# Antibody variants against a RelE/ParE family toxin

The starting design is an antibody Fv modelled against a RelE/ParE family toxin from a type II toxin-antitoxin system. Its VH lies mainly across the toxin's strands, while its VL meets an adjoining helix.

Target: MIVVRLTPLAEAELEAIADYIARDNPRRALSFVQELRDRCLSLADMPLTFPLVPRYEDRGIRHRVHGNYQIFYRVLGDPPARIDVLHVLHSARNYAALLFD

Starting design: VH: QVQLQQSGPRLVRPSQTLSLTCAISGDSIKNSLYDWSWIRQSPSRGLEWLGRTYVFEGGGNDYAVSVKSRITVNPDTSRNQFTLQLNSVTPEDTALYYCARIKLKSVVRPGDYFDYWGQGTLVTVSS VL: QSALTQPASVSGSPGQSITISCTGTSSDVRYYRIRNWYQQHPDKAPKVLLYEVSNRASGVSSRFSGSKSGNTASLTISGLQAEDQADYHCSSQLLNNGFVFGGGTKLTVL

Computed backbone of the complex, before any changes:
């Protein structure tokens, strides 16, 4: 059984995404953040399905796209036992600086 | 039955590197459900978290901002232990140093805590 | 200065109830809302009492309880006993996946 956890920063980013969308569409903010949470939790069923971040494959961080956002996570254990969701960021963000610097 | 046994020099000169070791028994450092951490305690600053290490391909650490430029925490899976290295020490680094295991909160929200602590090592930094 | 504020000391008599507060700043409430509590007897390592505000660690007496209202978490010790004399530290998790501790509270049992 693989344990999925969101880091404090990933949780804060989800809440910021909700706040951003809610400025114009509060109902959609709730549903979209729930979709992102569901995509985080479902990683337990497919831990290695999504690719490593291009050009940083040696860093062991994978990413999953949902809408205009990406879920960045790492898989711990051999066999996989744990997933840490590190960030949930808009695809236009300079995520390399946040993840690798 | 998990025990964290600390070792290392108790006197370090200014500008040198402070090095401590934490040996783990009753658990494996490879156990991905836990992380491993160093904490220090001084009269002036109380308890301070210094860093945590992860054991996974590619390696990984998180460090406190106050020491990030000087600290390294290294796991040693073959010896079931992890080390603290703190470079360029000053007398303000004099403290009681602890290693600790981090029990992870699964899913939904953060809530990690330190469930087992080492015995503590008083490190004095002086000439 | 610590992001978590505790009183420096508290005192009580055997059999009484006492409460130790731990207050975060309003700018960090959302990320500091989870509070852990550690007990530390003299010359001993801390040990966890409560995690996630109110959950007791294994082997911890039901005399220890926790709550949180807004930015302030509280540790309550009922039926105070001499062995409760110790330092008590609250902590919370930081955005950088690290931790912050309060300044600690020395409990004296009179």
């Amino acid at each position: 059984m693989i344990v999925v956890r969101l880091t404090p920063l990933a949780e804060a980013e989800l809440e910021a995404i909700a706040d951003y969308i809610a400025r114009d569409n509060p109902r959609r903010a709730l549903s979209f953040v729930q979709e992102l949470r569901d995509r985080c939790l479902s990683l337990a069923d497919m831990p290695l399905t999504f690719p490593l971040v291009p050009r940083y494959e040696d860093r062991g961080i994978r990413h999953r796209v949902h809408g205009n956002y990406q879920i960045f996570y790492r898989v711990l254990g051999d066999p996989p036992a744990r997933i840490d969701v590190l960030h949930v960021l808009h695809s236009a963000r300079n995520y390399a600086a946040l993840l690798f610097d | 039955q998990v025990q964290l046994q600390q070792s290392g020099p108790r006197l370090v000169r200014p500008s040198q590197t402070l090095s401590l070791t934490c040996a783990i028994s009753g658990d494996s450092i490879k156990n991905s459900l836990y992380d491993w951490s160093w904490i220090r305690q001084s009269p002036s600053r109380g308890l301070e978290w210094l860093g945590r290490t992860y054991v996974f391909e590619g390696g990984g650490n998180d460090y406190a901002v106050s020491v990030k430029s000087r600290i390294t925490v290294n796991p040693d899976t073959s010896r079931n232990q992890f080390t603290l290295q703190l470079n360029s020490v000053t007398p303000e680094d004099t403290a009681l140093y602890y290693c600790a295991r981090i029990k992870l909160k699964s899913v939904v929200r953060p809530g990690d805590y330190f469930d087992y602590w080492g015995q503590g090592t008083l490190v004095t930094v002086s000439s | 200065q610590s992001a978590l504020t505790q009183p420096a000391s508290v005192s009580g008599s055997p059999g009484q109830s006492i409460t130790i507060s731990c207050t975060g700043t309003s700018s960090d409430v959302r990320y500091y809302r989870i509070r852990n509590w550690y007990q530390q007897h003299p010359d001993k390592a801390p040990k966890v009492l409560l995690y996630e505000v109110s959950n007791r660690a294994s082997g911890v007496s039901s005399r220890f309880s926790g709550s949180k209202s807004g930015n302030t978490a509280s540790l309550t010790i009922s039926g105070l006993q001499a062995e409760d004399q110790a330092d008590y530290h609250c902590s919370s998790q930081l955005l950088n996946n690290g931790f912050v501790f309060g300044g600690g509270t020395k409990l004296t049992v009179l």

All structures and effects on binding here are computed predictions, plausible but unmeasured. Numbering is sequential along each chain, without a standard antibody scheme.

Three salt bridges span the starting interface: VH Asp35 to target Arg82, VH Asp112 to target Arg5, and the VL Arg30 and Arg33 pair to target Glu15. In CDR-H3, VH Val107 pairs its backbone with that of target Val4. Each round makes substitutions in the best design so far and is compared with it, and only a better variant is carried forward.

## Round 1: VL N97D

VL Asn97 grazes target Arg5, Thr7, Pro8 and Arg74. What does a negative charge do here?

Result: The variant is a poorer predicted binder, with no reliable pose. Aspartate would seem to suit the nearby arginines, so the contacts leave this unexplained.

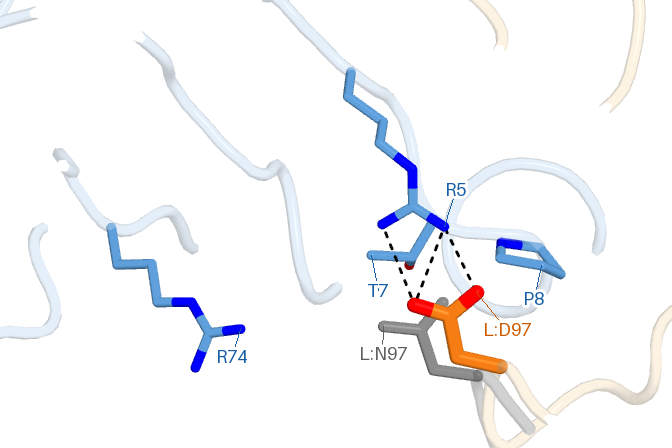
VL N97D beside target Arg5, Pro8 and Arg74, with the old side chain gray, the new one orange and target residues blue. These views use one predicted model apiece and draw its polar contacts as dashes; the text goes by what most predictions agree on, which may be fewer bonds.

## Round 2: VH D35N + VL Y31W + VL R33Q

VH Asp35 and VL Arg33 pair with target Arg82 and Glu15, while VL Tyr31 brushes target Ala12. How do two neutral amides and a larger ring fare?

Result: They make a poorer predicted binder that cannot be placed confidently. Removing two salt bridges is a likely cause, though the tryptophan may contribute.

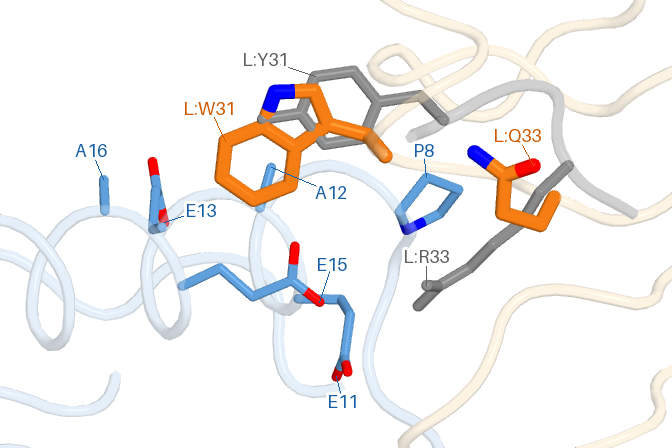
VL Y31W + VL R33Q, overlaid on the earlier pose near target Ala12 and Glu15.

## Round 3: VH S32P

VH Ser32 rests against target Leu76 and makes a backbone hydrogen bond to target Arg82. What happens with proline?

Result: This is a poorer predicted binder, and its pose is uncertain. Proline restricts the backbone, perhaps in a way these surroundings cannot accommodate.

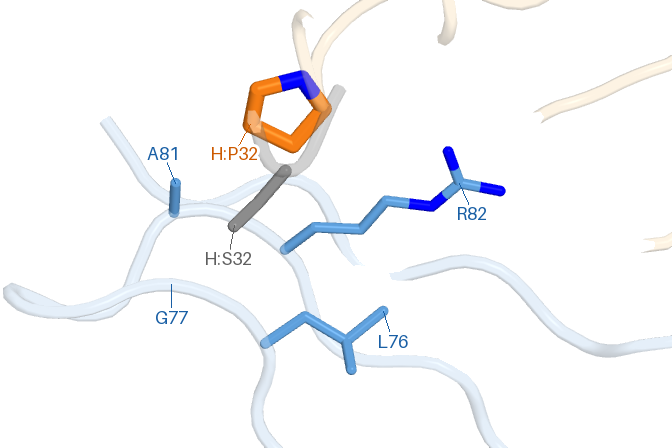
VH S32P near target Leu76, Ala81 and Arg82.

## Round 4: VH Y54H + VH P110N + VL L94V

VH Tyr54 contacts target Arg74, VH Pro110 meets target Pro8 and Glu11, and VL Leu94 skims target Pro8. What follows from changing all three?

Result: Predicted binding is about the same, so the start stays. The pose differs, with VH His54 on target Leu76, VH Asn110 on target Arg59 and VL Val94 lacking a steady partner. The new contacts may offset the lost ones.

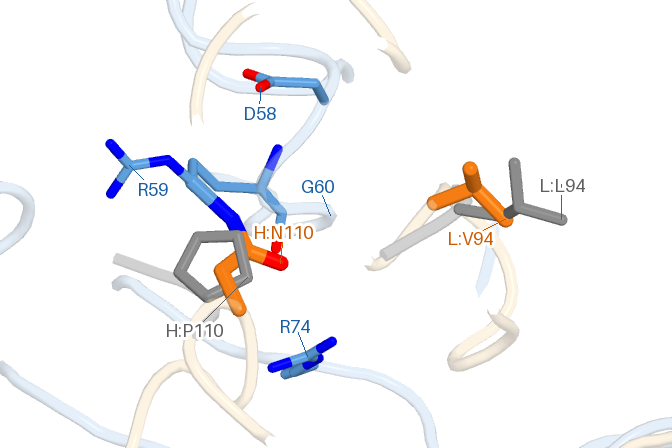
VH P110N + VL L94V near target Arg59 and Arg74, with the old binder overlaid on the new pose.

## Round 5: VH S32P + VH F56L + VL N97D

VH Ser32 meets target Leu76 and Arg82, VH Phe56 lies against target Arg74 and Leu76, and VL Asn97 hovers by target Arg5. How do two earlier substitutions behave alongside leucine at VH 56?

Result: The combination is a far better predicted binder, and all three are carried forward. VH Pro32 nestles against target Val3, Ala81 and Arg82, keeping the backbone hydrogen bond. VH Leu56 contacts target Leu76, and VH Glu57 gains a backbone hydrogen bond with target Gly77. VL Asp97 forms a salt bridge with target Arg5 and touches target Pro8. Since the proline and aspartate each hurt alone, the smaller leucine may permit a fit that suits them.

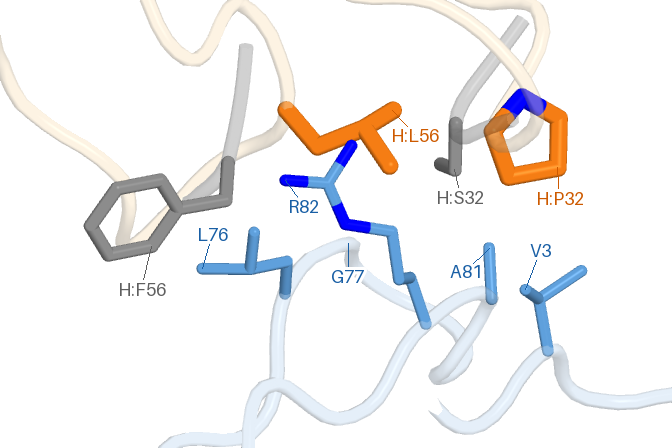
VH S32P + VH F56L near target Val3, Leu76 and Arg82, with the old binder overlaid on the new pose.

## Round 6: VH L56T + VH E57N + VH V107M

VH Leu56 touches target Leu76, VH Glu57 bonds to target Gly77 near the like-charged Asp78, and VH Val107 meets target Leu41. What do these replacements do?

Result: A far poorer predicted binder emerges, without a dependable pose. Disturbing two hydrophobic contacts may outweigh any relief of charge repulsion.

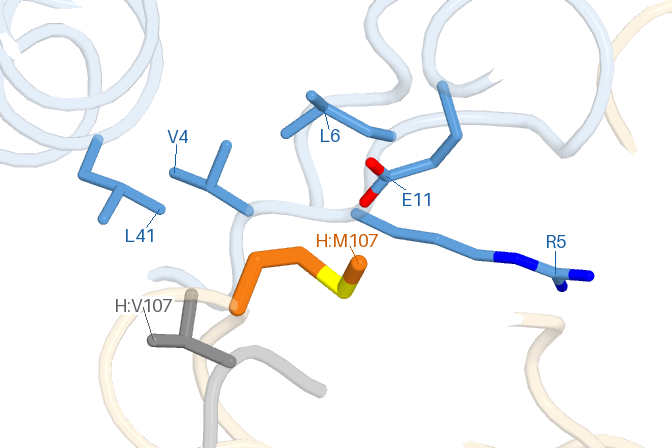
VH V107M near target Val4, Leu6 and Leu41.

## Round 7: VH L56Y

VH Leu56 sits against target Leu76. How does tyrosine compare?

Result: It gives a far poorer predicted binder with no settled pose. Either the ring or its hydroxyl could be responsible.

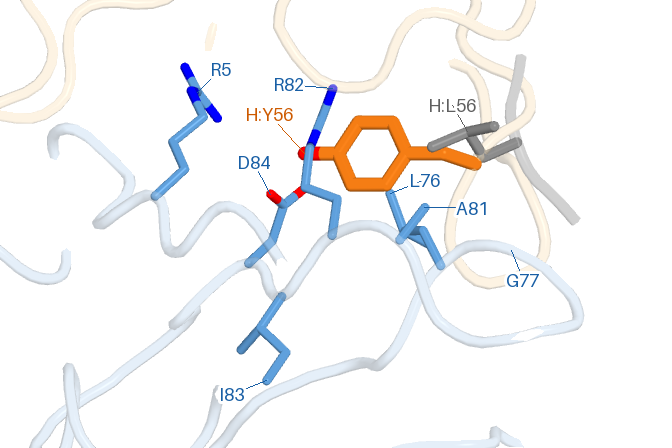
VH L56Y, overlaid on the earlier pose near target Leu76 and Arg82.

## Round 8: VH L56F

What if VH Leu56, the partner of target Leu76, returns to phenylalanine?

Result: This too is a far poorer predicted binder, with an unreliable pose. The reversal isolates leucine as important alongside VH Pro32 and VL Asp97. Both aromatic residues fail here, suggesting that the ring's bulk or shape is the problem.

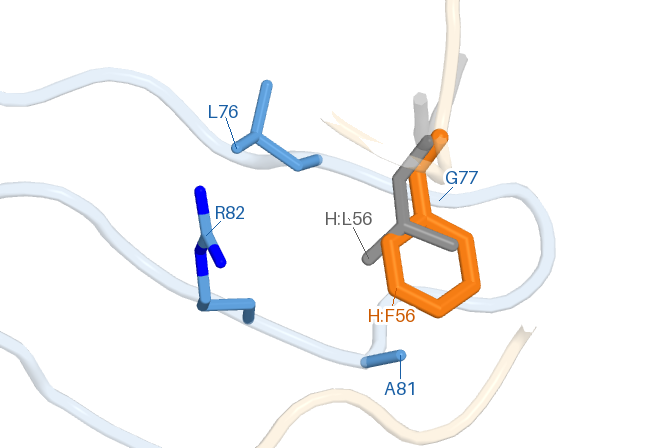
VH L56F near target Leu76 and Gly77.

## Round 9: VL D97W

VL Asp97 pairs with target Arg5 and touches target Pro8. What does tryptophan do in its place?

Result: The variant is a far poorer predicted binder and has no trustworthy placement. Tryptophan removes the charge and probably crowds the site.

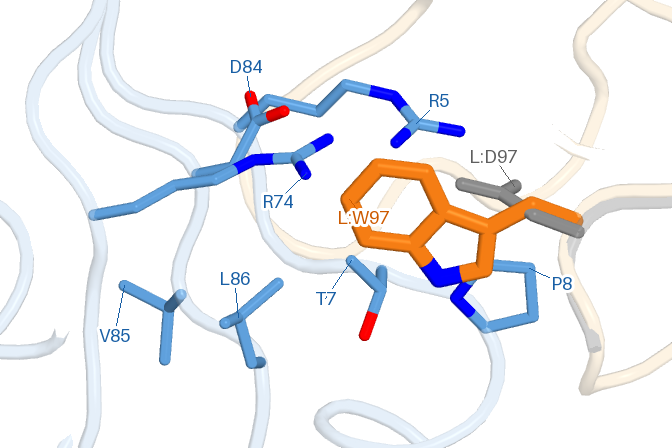
VL D97W, overlaid on the earlier pose near target Arg5, Pro8 and Arg74.

## Round 10: VL Q93F

VL Gln93 leans on target Pro8. How does a nonpolar ring compare with its amide?

Result: Phenylalanine makes a better predicted binder and is kept. It still contacts target Pro8, whose nonpolar ring probably prefers a hydrophobic neighbor. The gain comes even though VL Asp97 loses its contacts with target Arg5 and Pro8.

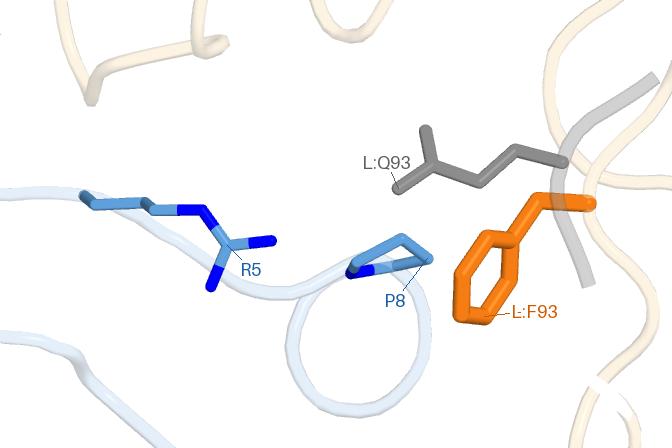
VL Q93F beside target Arg5 and Pro8.

## Round 11: VL F93M

VL Phe93 now covers target Pro8. What changes with flexible methionine?

Result: It is a comparable predicted binder, so phenylalanine stays. Methionine keeps the contact, suggesting that hydrophobicity matters more than aromaticity. Among other shifts, VL Asp97 regains its salt bridge while VH Lys105 loses its packing against target Glu11.

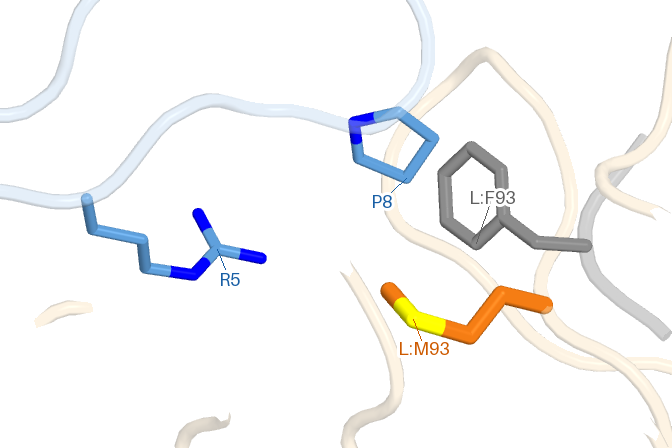
VL F93M beside target Arg5 and Pro8.

## Round 12: VH S106T

VH Ser106 runs loosely along target Val3 to Leu6. What does an added methyl group do?

Result: The design becomes a better predicted binder, and threonine is carried forward. Its own contacts remain light, but the salt bridge from VL Asp97 to target Arg5 returns. Threonine favors an extended backbone and may steady the loop beside this strand, although its contacts alone do not explain the gain.

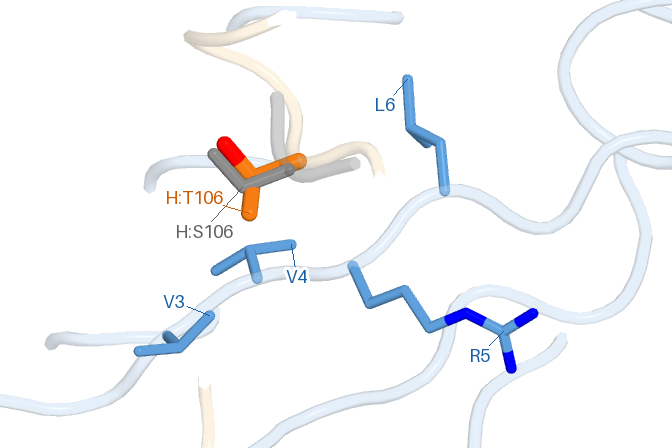
VH S106T along target Val3 to Leu6.

## Round 13: VH R52E + VH T106M + VL R33H

VH Arg52 sits near the like-charged target Arg5, VH Thr106 skims that strand, and VL Arg33 contacts target Ala12 and Glu15. What is the net effect of replacing them?

Result: Predicted binding is essentially unchanged, and none is kept. VH Glu52 only grazes target Arg5, VH Met106 lies against target Val3 to Arg5, and VL His33 meets target Pro8 and Glu11. Added packing and reduced repulsion may balance the salt bridges lost at VL 33 and 97.

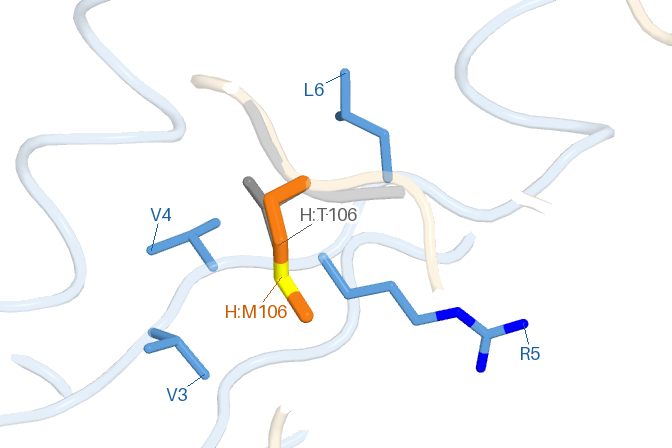
VH T106M along target Val3 to Leu6.

## Round 14: VH D35G + VH Y54F + VL R33E

VH Asp35 pairs with target Arg82, VH Tyr54 now contacts target Leu76, and VL Arg33 pairs with target Glu15. How does this set fare?

Result: It yields a far poorer predicted binder whose pose is unresolved. Losing two salt bridges and placing an acid near target Glu15 is a plausible cause, but no substitution is isolated.

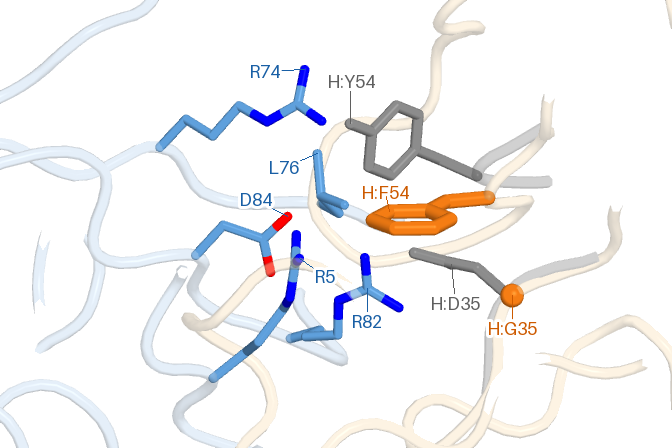
VH D35G + VH Y54F, overlaid on the earlier pose near target Leu76 and Arg82.

## Round 15: VH R52I + VH Y54R + VH L104G

VH Arg52 neighbors target Arg5, VH Tyr54 touches target Leu76, and VH Leu104 lies against target Arg5 and Arg82. What comes of moving a charge and removing a side chain?

Result: The outcome is a poorer predicted binder. VH Ile52 has no steady contact, VH Arg54 approaches the like-charged target Arg82, and VH Gly104 scarcely reaches target Arg5. That arginine gains a salt bridge from VH Asp35 but loses one from VL Asp97. Repulsion and lost packing probably account for the decline.

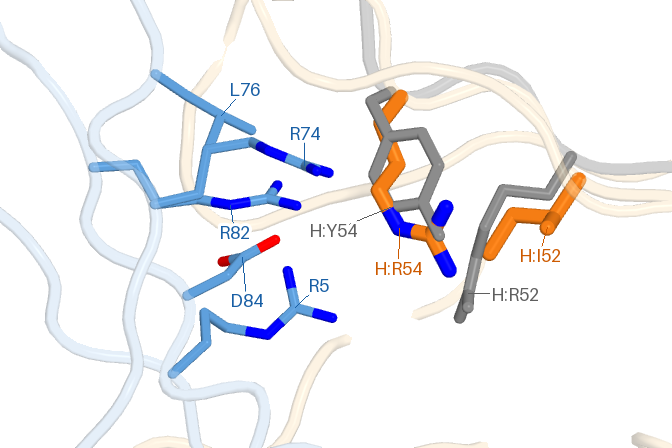
VH R52I + VH Y54R near target Arg5, Leu76 and Arg82.

## Round 16: VH Y54M

VH Tyr54 rests on target Leu76. What happens with methionine?

Result: This is a similar predicted binder, so tyrosine remains. Methionine only brushes target Leu76 and its neighbors, suggesting that the ring is dispensable. VH Thr106 gains packing against target Val4, while VH Gly59 loses a hydrogen bond to target Arg74 and VL Asp97 loses its salt bridge.

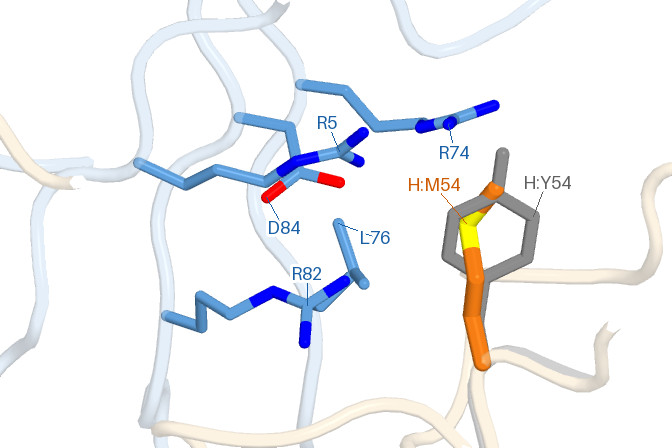
VH Y54M near target Arg74, Leu76 and Arg82.

## Round 17: VH G58Y + VH T106V + VL F93M

VH Gly58 lightly touches target Arg74 and Leu76, VH Thr106 skims target Val3 to Leu6, and VL Phe93 covers target Pro8. How do these substitutions combine?

Result: Together they make a far poorer predicted binder. VH Val106 contacts target Val3 and VL Met93 retains target Pro8, but VH Tyr58 makes only glancing contacts. VH Tyr54 comes off target Leu76, and VH Glu57 off target Gly77. Replacing glycine may distort CDR-H2, though that substitution is not tested alone.

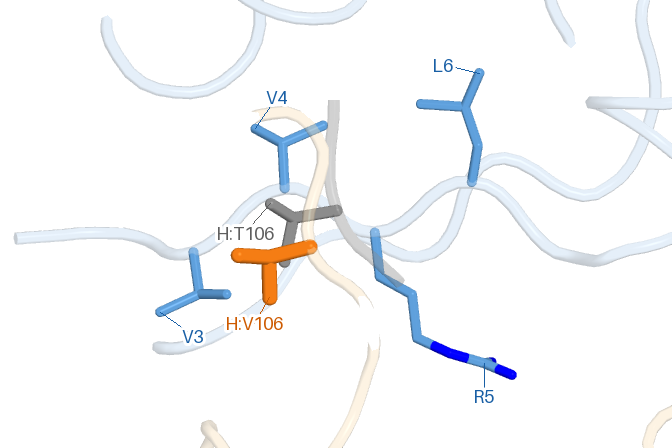
VH T106V along target Val3 to Leu6.

## What the predictions favor

The best design overall is that of round 12, a far better predicted binder than the start. It carries VH S32P + VH F56L + VH S106T + VL Q93F + VL N97D.

Final design: VH: QVQLQQSGPRLVRPSQTLSLTCAISGDSIKNPLYDWSWIRQSPSRGLEWLGRTYVLEGGGNDYAVSVKSRITVNPDTSRNQFTLQLNSVTPEDTALYYCARIKLKTVVRPGDYFDYWGQGTLVTVSS VL: QSALTQPASVSGSPGQSITISCTGTSSDVRYYRIRNWYQQHPDKAPKVLLYEVSNRASGVSSRFSGSKSGNTASLTISGLQAEDQADYHCSSFLLNDGFVFGGGTKLTVL

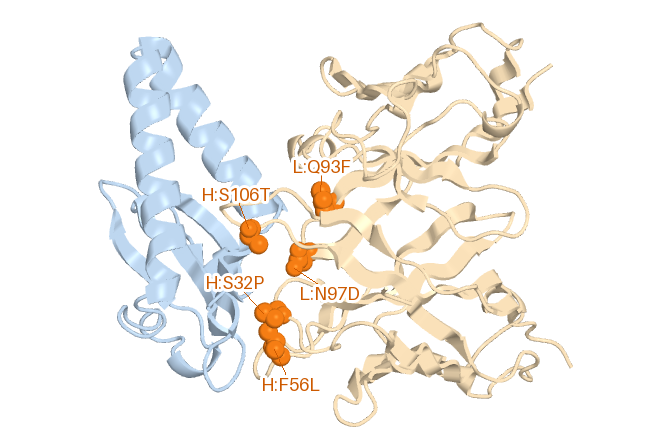
The final complex, with the target pale blue, the binder pale orange and side chains that differ from the start as orange spheres.

The predictions favor hydrophobic side chains of suitable shape. Target Leu76 is best met by leucine at VH 56, in combination with VH Pro32 and VL Asp97, neither of which helps alone. Target Pro8 suits phenylalanine or methionine at VL 93. Along the target's first strand, threonine is preferred to serine at VH 106, between VH Lys105 and Val107, whose backbones bond to target Leu6 and Val4.

Complementary charges surround this packing: VH Asp35 faces target Arg82, VH Asp112 and VL Asp97 face target Arg5, and VL Arg33 faces target Glu15. The two VL salt bridges appear negotiable, since a comparable variant lacks both.

In this setting, the predictions argue against phenylalanine or tyrosine at VH 56 and tryptophan at VL 97. Less certainly, because the evidence comes from combined substitutions, they favor keeping the acid at VH 35, glycine at VH 58 and the branched hydrophobic side chains at VH 104 and 107, and avoiding positive charge beside target Arg82 or negative charge beside target Glu15.